# Design review: a three-helix-region minibinder against the SCO0607 family lipoprotein

The target is a SCO0607 family lipoprotein from unclassified Streptomyces, and the sequence shown may be one domain of it.

Target sequence: MKDAICRGGEYPVMTVGGTGSACVSDGKPPPEGFTRYPDGKVPEHVDDSWDVYWRTHTLDDKGTIIDAPAPR

Starting binder, 79 residues: SSEIYNIHKAFKAGEISYRSFRNFLLNFFRQNPGNYDEALEYLSERELVDILRELYKKLSKRSDRRVRKIIEKALKRLQ

Backbone model:
Amino acid sequence: MKDAICRGGEYPVMTVGGTGSACVSDGKPPPEGFTRYPDGKVPEHVDDSWDVYWRTHTLDDKGTIIDAPAPR
Amino acid sequence: SSEIYNIHKAFKAGEISYRSFRNFLLNFFRQNPGNYDEALEYLSERELVDILRELYKKLSKRSDRRVRKIIEKALKRLQ
Repeated sequence: MKDAICRGGEYPVMTVGGTGSACVSDGKPPPEGFTRYPDGKVPEHVDDSWDVYWRTHTLDDKGTIIDAPAPR
Repeated sequence: SSEIYNIHKAFKAGEISYRSFRNFLLNFFRQNPGNYDEALEYLSERELVDILRELYKKLSKRSDRRVRKIIEKALKRLQ
């Protein structure tokens, strides 16, 4: 099994409109600019199918899945 | 960009760990190597160089050649 995305006591969040991720302590809300991953599409381990999926996809402000922004 | 601003703000507010902040930046520059100079709005040159050096060490595969060249150029400019 690959390494977990977040340690125990944390949950993963994703950048709205981007491909970055972070780990937030349980009980705290996502920081500004981040949101929880949609139910059923949450990465659990590094390089799992959802971790790979979110490298090329993101959420817009309405929560719709869109293509990730082009690299600059 | 708003991505670097937001992650830096979250870190300074104590909402994410340094480990999470650093991993975010490593992954961000892997996908957006040309954005390194934008980061100077939020990071010291020392912090940026440290992150880019770690990224450069991790970019050993031939598929990483484009990104590695951009990071190498960035390090030469910043050092």

All structures, contacts and outcomes below were computed, with rankings drawn from how favorable each modelled interface looked; nothing was measured in an experiment.

## 1. E38D

The first round changed E38->D on the binder's third helix. In the starting design, E38 formed a salt bridge with the target's R72. The mutation kept the negative charge but shortened the side chain by one carbon.

The variant ranked about level with the starting design, which stayed the parent. D38 had no lasting contact with the target, and the binder's E3 also lost its packing against target T15. The shorter acid probably could not reach R72 as well, though losing that salt bridge made little difference to the prediction.

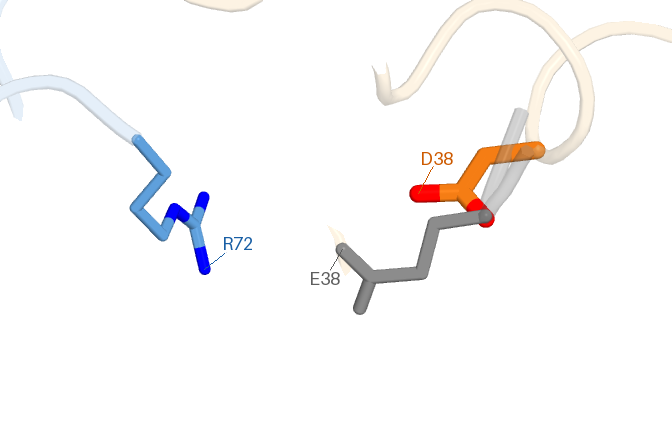
Close-up of E38D beside target residue R72, with the old side chain in gray, the new one in orange and the target in blue. Each close-up shows one of several predicted models, with close polar atoms joined by dashes; the text goes by what most predictions agree on, which may be fewer bonds.

## 2. K9H

This round turned to the first helix with K9->H. K9 made a salt bridge with the target's E32. Histidine is shorter than lysine and mostly uncharged at neutral pH.

Again the prediction was nearly unchanged, and the starting design remained the parent. H9 made no steady contact with the target, and E3 once more lost its packing on T15. Weaker charge and shorter reach plausibly explain the lost salt bridge, which seems to have contributed little to the ranking.

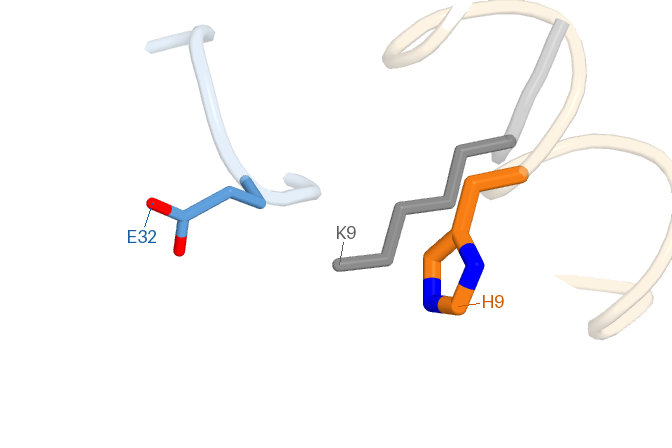
Close-up of K9H and target residue E32.

## 3. I7A + G34K

Two mutations came together here. I7->A, on the first helix, cut back a side chain that packed on the target's F34. G34->K, in the loop after the second helix, put a long, charged side chain where glycine had made no steady contact.

The pair was predicted to bind better than the parent, and both mutations were carried forward. A7 retained only a slight contact with F34. K34 packed along R72 and paired with it backbone to backbone, while E3 gained packing on G18 and a hydrogen bond to the backbone of G20, and the binder's I16 packed on A22. The added surface at K34 may have helped despite its like charge with R72, but the round cannot separate the two mutations.

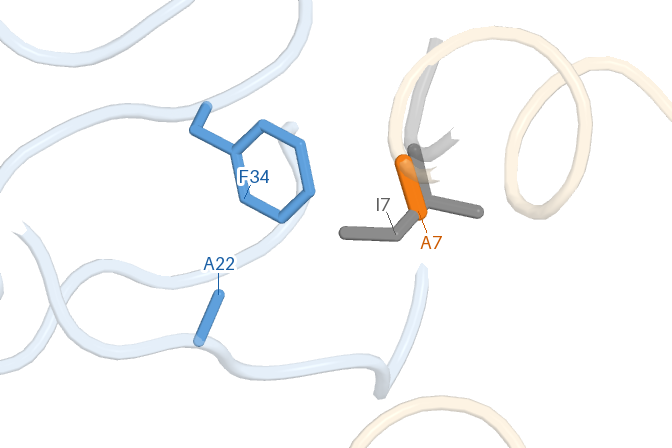
Close-up of I7A with target residues A22 and F34.

## 4. E3L

E3->L replaced an acid on the first helix with a greasy side chain of similar size. In the new parent, E3 packed on target T15 and G18 and hydrogen-bonded to the backbone of G20.

The variant ranked lower, so E3 stayed. L3 still packed on T15 and G18, but the hydrogen bond to G20 was gone. Leucine's side chain cannot hydrogen-bond, which likely accounts for part of the loss. K34 also lost its contacts with R72, so the damage was not confined to one spot.

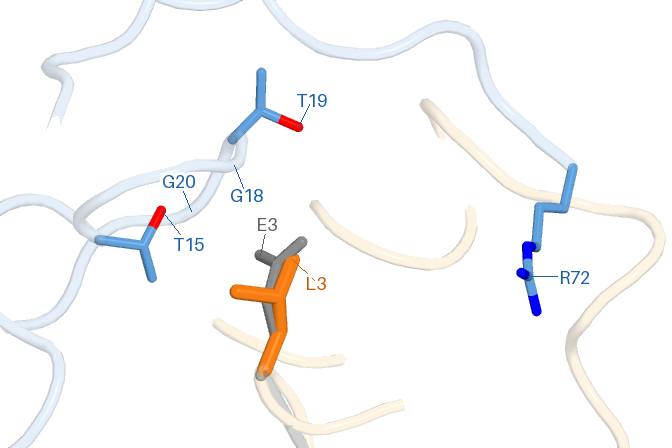
Close-up of E3L with target residues T15, G18, T19, G20 and R72.

## 5. G14L + E15M

Both mutations fell in the loop between the first two helices. G14->L filled a position that only grazed target K28, and E15->M replaced an acid that packed on target P31.

The double mutant came out far behind in the prediction, and the parent was kept. The model no longer placed the binder with confidence, so no new contacts can be read from it. Two larger or greasier side chains may have disturbed this tight loop, but the blame cannot be divided between them.

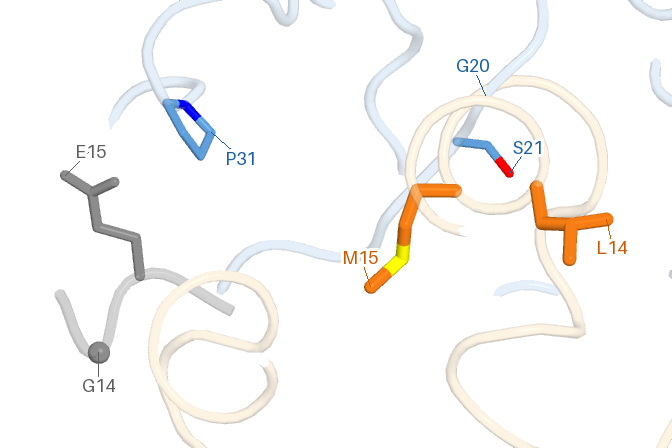
Close-up of G14L and E15M, laid onto the parent's pose, near target residues G20, S21 and P31.

## 6. N32R

N32 sits in the loop after the second helix, where it hydrogen-bonded to the target's R72. The mutation N32->R exchanged a small polar side chain for a long, positively charged one.

The ranking barely moved, and N32 was retained. R32 ended up near R72, a positive charge facing another. K34 lost its backbone pairing with R72, and the binder's Q31 lost its packing on R55, while G14 gained a backbone hydrogen bond to K28. The like charges probably offset whatever the extra length offered.

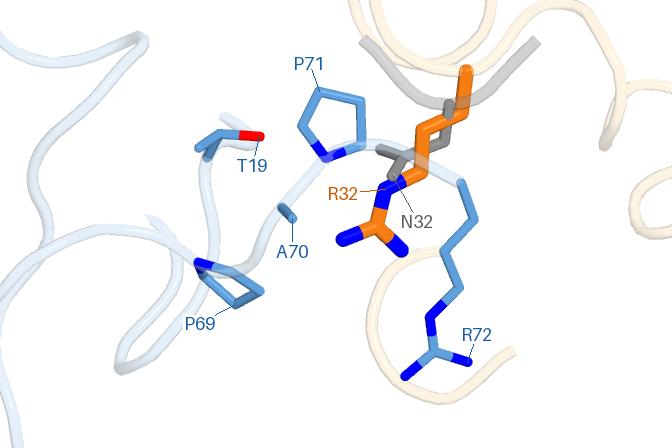
Close-up of N32R with target residues T19, P69, A70, P71 and R72.

## 7. F24E

F24, on the second helix, packed its aromatic ring against target G20, S21 and F34. F24->E put a charged acid in its place.

This variant was predicted to bind far worse, and the parent did not change. The binder lost its well-defined placement on the target. A charged side chain is a poor substitute for a ring packed beside another aromatic residue, which is the likeliest reason.

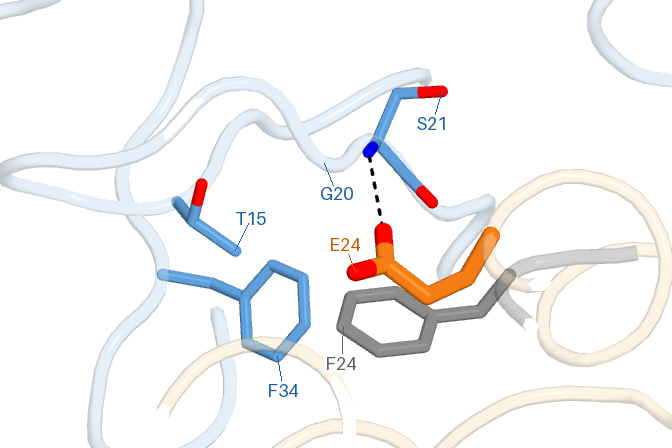
Close-up of F24E with target residues T15, G20, S21 and F34.

## 8. A10K + E15V

Two binder residues that packed on the target's P31 changed together: A10->K on the first helix and E15->V in the following loop. One small side chain became long and charged; one acid became short and greasy.

The pair ranked far lower, and neither mutation was kept. No trustworthy binding arrangement emerged. Lysine may have been too bulky for the space beside P31, but E15->V changed the same contact area, so the cause remains shared.

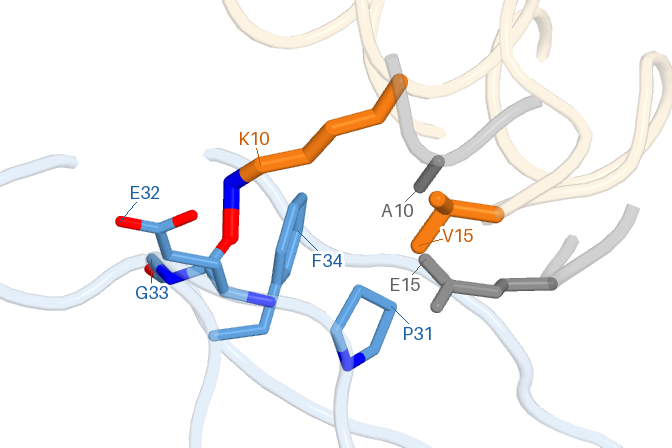
Close-up of A10K and E15V with target residues P31, E32, G33 and F34.

## 9. E3N

This round returned to E3, which still packed on T15 and G18 and hydrogen-bonded to the backbone of G20. E3->N kept a polar side chain but removed its charge and some of its length.

The variant fell far behind in the prediction, and E3 stayed in the parent. N3 hydrogen-bonded to the backbone of T19 instead, without the packing on T15 and G18. Elsewhere, K34 lost its contacts with R72, and Q31 traded packing on R55 for a hydrogen bond to T19. The shorter side chain probably covered less of the target, and one replacement hydrogen bond did not make up for it.

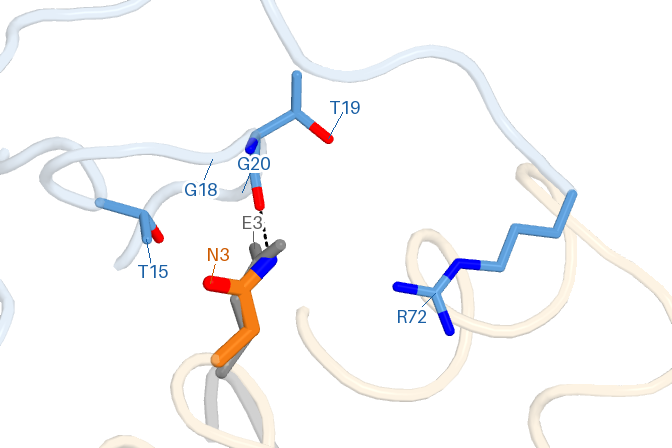
Close-up of E3N with target residues T15, G18, T19, G20 and R72.

## 10. S20G

S20, on the second helix, hydrogen-bonded through its side chain to the backbone of the target's C23. S20->G removed that side chain altogether.

The result ranked far below the parent, which was kept. The modelled complex lost its definition. Glycine cannot make the side-chain hydrogen bond and also tends to loosen helices; either effect, or both, could be responsible.

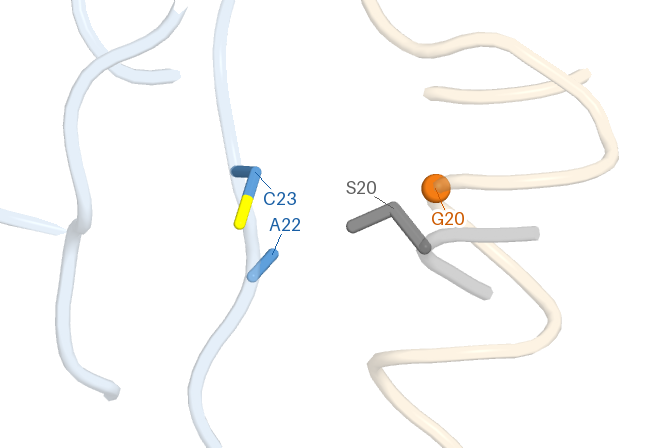
Close-up of S20G with target residues A22 and C23.

## 11. A10P

A10->P changed the first-helix residue that packed on P31, this time with no other mutation. Proline is only modestly larger than alanine, but it is rigid and lacks the backbone hydrogen that helices normally use.

It was predicted to bind far worse, and A10 remained. The model could not settle on a dependable pose. Proline commonly disrupts a helix when placed within it, so a disturbed first helix is a reasonable inference.

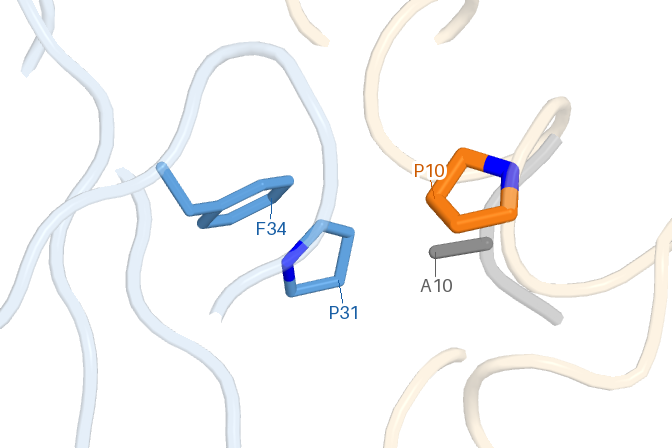
Close-up of A10P with target residues P31 and F34.

## 12. A10L

The same position was then given a larger greasy side chain, A10->L. Unlike proline, leucine is comfortable in helices, so this tested size more directly at the contact with P31.

The variant again ranked far lower, leaving the parent as it was. Its position on the target was not predicted reliably. Because leucine suits a helix, the likely problem is bulk: the space facing P31 seems to favor a small side chain.

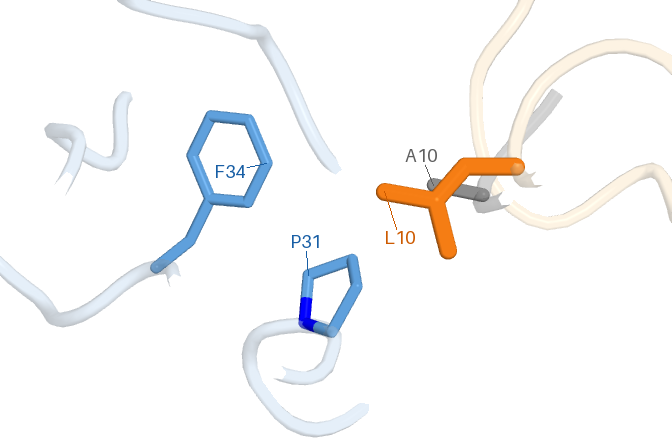
Close-up of A10L with target residues P31 and F34.

## 13. E3N + F28R

E3->N appeared again, now joined by F28->R on the second helix. E3 had the same contacts with T15, G18 and G20 as before, while F28 only brushed the target's R72.

The double mutant came out far behind, and neither mutation was carried forward. N3 packed on T15 but no longer hydrogen-bonded to the target; R28 made only a slight contact with T19. K34 also lost its contacts with R72. Since E3->N alone had already fared just as poorly, this round says little about F28.

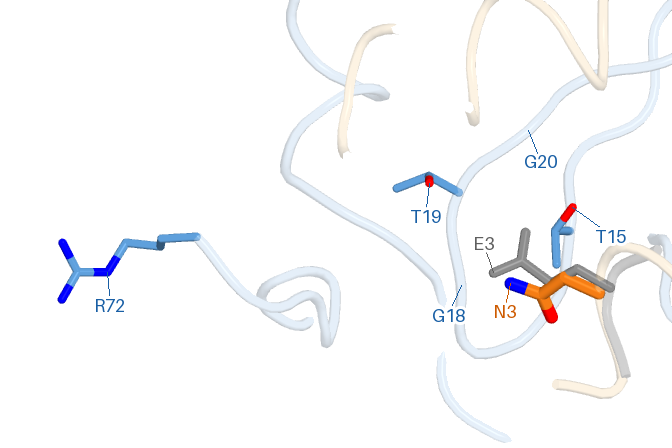
Close-up of E3N with target residues T15, G18, T19, G20 and R72.

## 14. N27R

N27, on the second helix, scarcely reached the target's S21. N27->R introduced a long side chain with a positive charge.

This one ranked higher and became the new parent. R27 formed a salt bridge with target D51, hydrogen-bonded to the backbone of T19, and packed on G20 and S21, although it also lay near the like-charged R55. E3 and Q31 each gained a hydrogen bond to the target's backbone, at T19 and R55. Reach and a charge opposite to D51's probably outweighed the unfavorable neighbor.

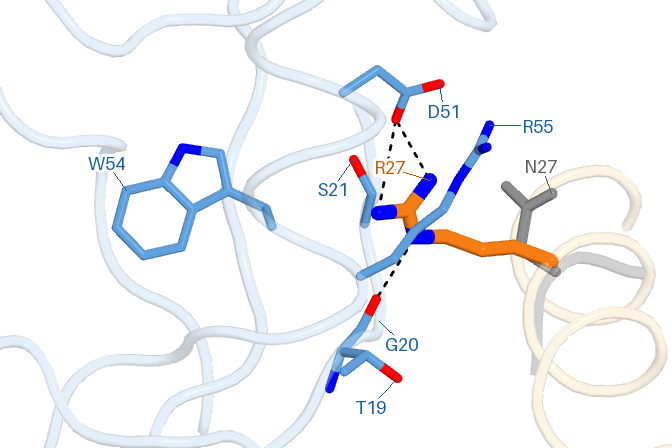
Close-up of N27R with target residues T19, G20, S21, D51, W54 and R55.

## 15. F24M

F24 was revisited with F24->M, a swap from a flat aromatic ring to a flexible greasy chain. In the current parent, F24 packed on G20 and F34.

The variant was predicted to bind far worse, so F24 stayed. M24 still packed on G20, S21 and F34, so its own contacts do not explain the drop. Nearby, R19 lost its packing on R7, and R27 lost its packing on G20 and S21. Perhaps the rigid ring held this area together better than methionine could.

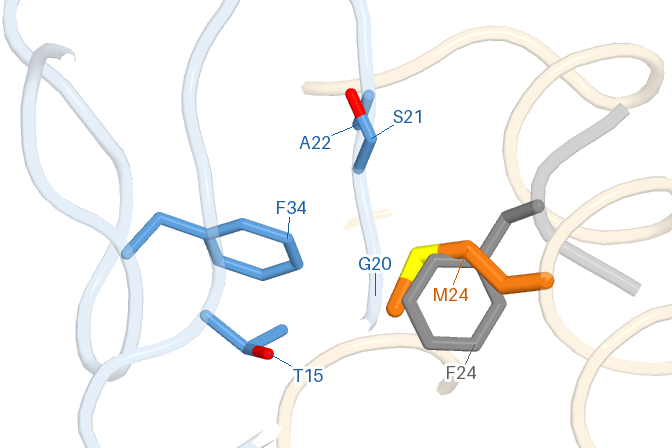
Close-up of F24M with target residues T15, G20, S21, A22 and F34.

## 16. R27E + L52I

R27->E reversed the charge at the recently changed position, where R27 had the salt bridge with D51 along with its contacts to T19, G20 and S21. L52->I, on the fourth helix, was a subtle change at a residue without steady target contact.

The pair ranked far lower, and the parent was unchanged. E27 made no steady contact with the target, and the backbone hydrogen bonds from E3 and Q31 disappeared too. Repulsion between E27 and D51 is the likely main cause, though L52->I was not tested separately.

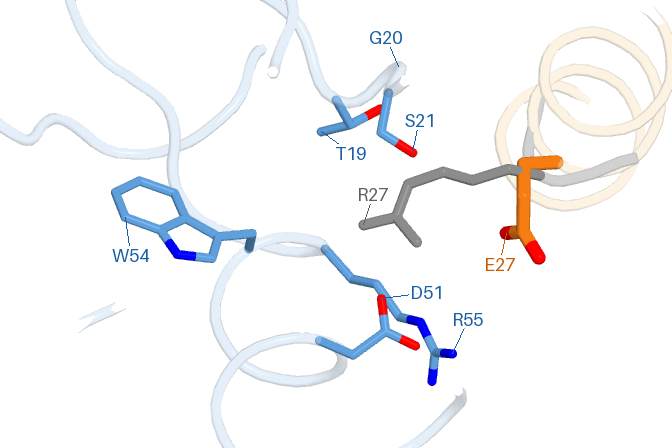
Close-up of R27E with target residues T19, G20, S21, D51, W54 and R55.

## 17. N32H

N32 was tried a second time, now as N32->H. The asparagine hydrogen-bonded to the backbone of R72; histidine brought an aromatic ring that can also hydrogen-bond.

The variant came out ahead in the prediction, and H32 was carried forward. It kept the hydrogen bond to the backbone of R72 and added packing on the target's P71. A flat ring beside a proline is usually favorable, and histidine avoids the full positive charge that arginine had brought near R72.

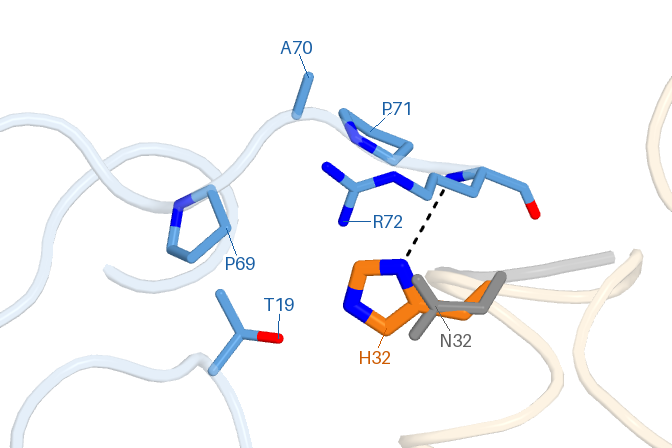
Close-up of N32H with target residues T19, P69, A70, P71 and R72.

## 18. A7S + R27K

A7->S added a hydroxyl group to a first-helix residue that only grazed F34. R27->K kept the positive charge facing D51 but changed the shape of the side chain.

Together they ranked far below the parent, and both were dropped. S7 touched F34 as lightly as A7 had. K27 retained the salt bridge with D51 and a hydrogen bond to the backbone of T19, and gained one to S21, but lost the packing on G20 and S21. The binder's R30 also lost its salt bridge with D47. Lysine's slimmer end may cover less surface, though A7->S could have contributed.

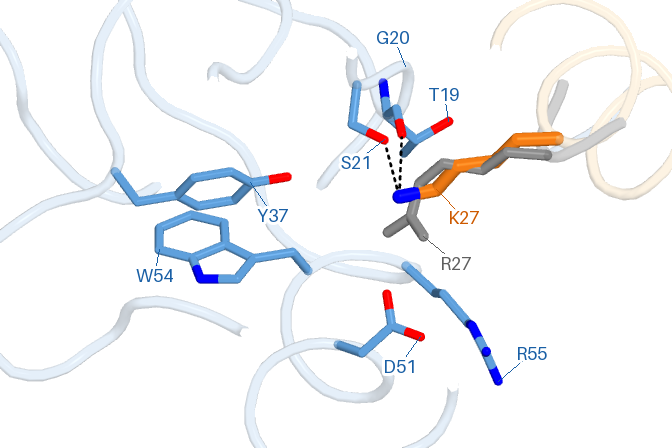
Close-up of R27K with target residues T19, G20, S21, Y37, D51, W54 and R55.

## 19. N6L + N35E

N6->L, on the first helix, placed a greasy side chain where N6 had lightly touched E32, G33 and F34. N35->E, in the loop after the second helix, added a negative charge at a residue that only skimmed R72.

The pair was predicted to bind better and was carried forward. L6 packed on G33, and E35 formed a salt bridge with R72. R27 shifted, packing on I5 and bonding to S21 while giving up some earlier contacts; H32 gained a hydrogen bond to T19. Greasy packing and opposite charges offer a sensible reason for each change, but their separate contributions are unknown.

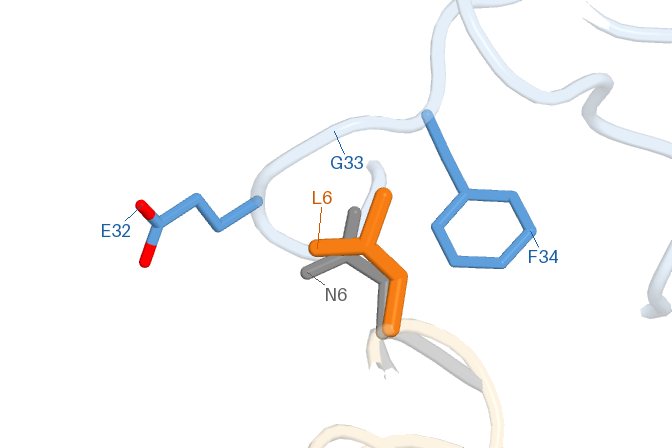
Close-up of N6L with target residues E32, G33 and F34.

The last parent was also the best design overall. It carries N6L, I7A, N27R, N32H, G34K and N35E, and is predicted to bind far better than the starting design.

Final binder: SSEIYLAHKAFKAGEISYRSFRNFLLRFFRQHPKEYDEALEYLSERELVDILRELYKKLSKRSDRRVRKIIEKALKRLQ

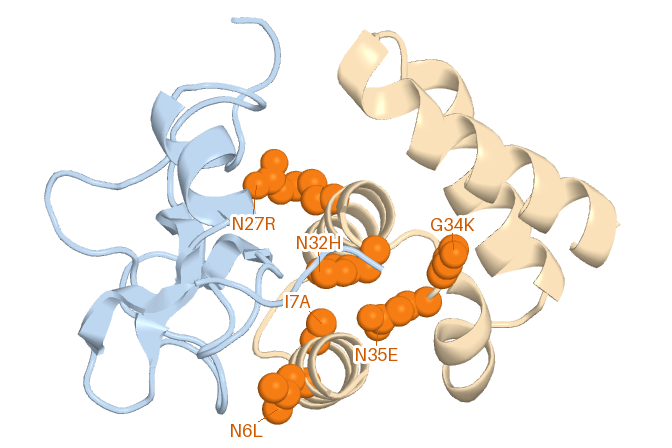
The whole final complex, with the target in pale blue, the binder in pale orange and the side chains that differ from the start as orange spheres.

## What this target wants from a binder

The predictions favor a small side chain at position 10, against target P31: alanine held, while leucine and proline each failed alone, and lysine failed alongside another change. Position 24 calls for phenylalanine beside G20 and F34; neither an acid nor a flexible greasy chain replaced it. Position 20 favors serine, which can bond to the backbone of C23, over glycine.

At position 3, glutamate's combination of length and hydrogen bonding near T15, G18 and G20 served better than leucine or asparagine. Position 27 wants a long, positive side chain facing D51. Arginine is the best supported; the failures of glutamate and lysine point the same way, but each came with a second mutation.

The loop after the second helix meets the target's R72 and P71. Histidine suited position 32, where arginine brought no gain. Glutamate at 35 and lysine at 34 belong to improved designs, as does leucine at 6, but none was tested alone. The loop around G14 and E15 is best left alone until its residues are tried singly.

Not every salt bridge matters equally: weakening those from K9 or E38 hardly moved the prediction. The predictions favor protecting the closely packed center first, then adding charge opposite D51 and R72, and avoiding bulk near P31 or a negative charge near D51.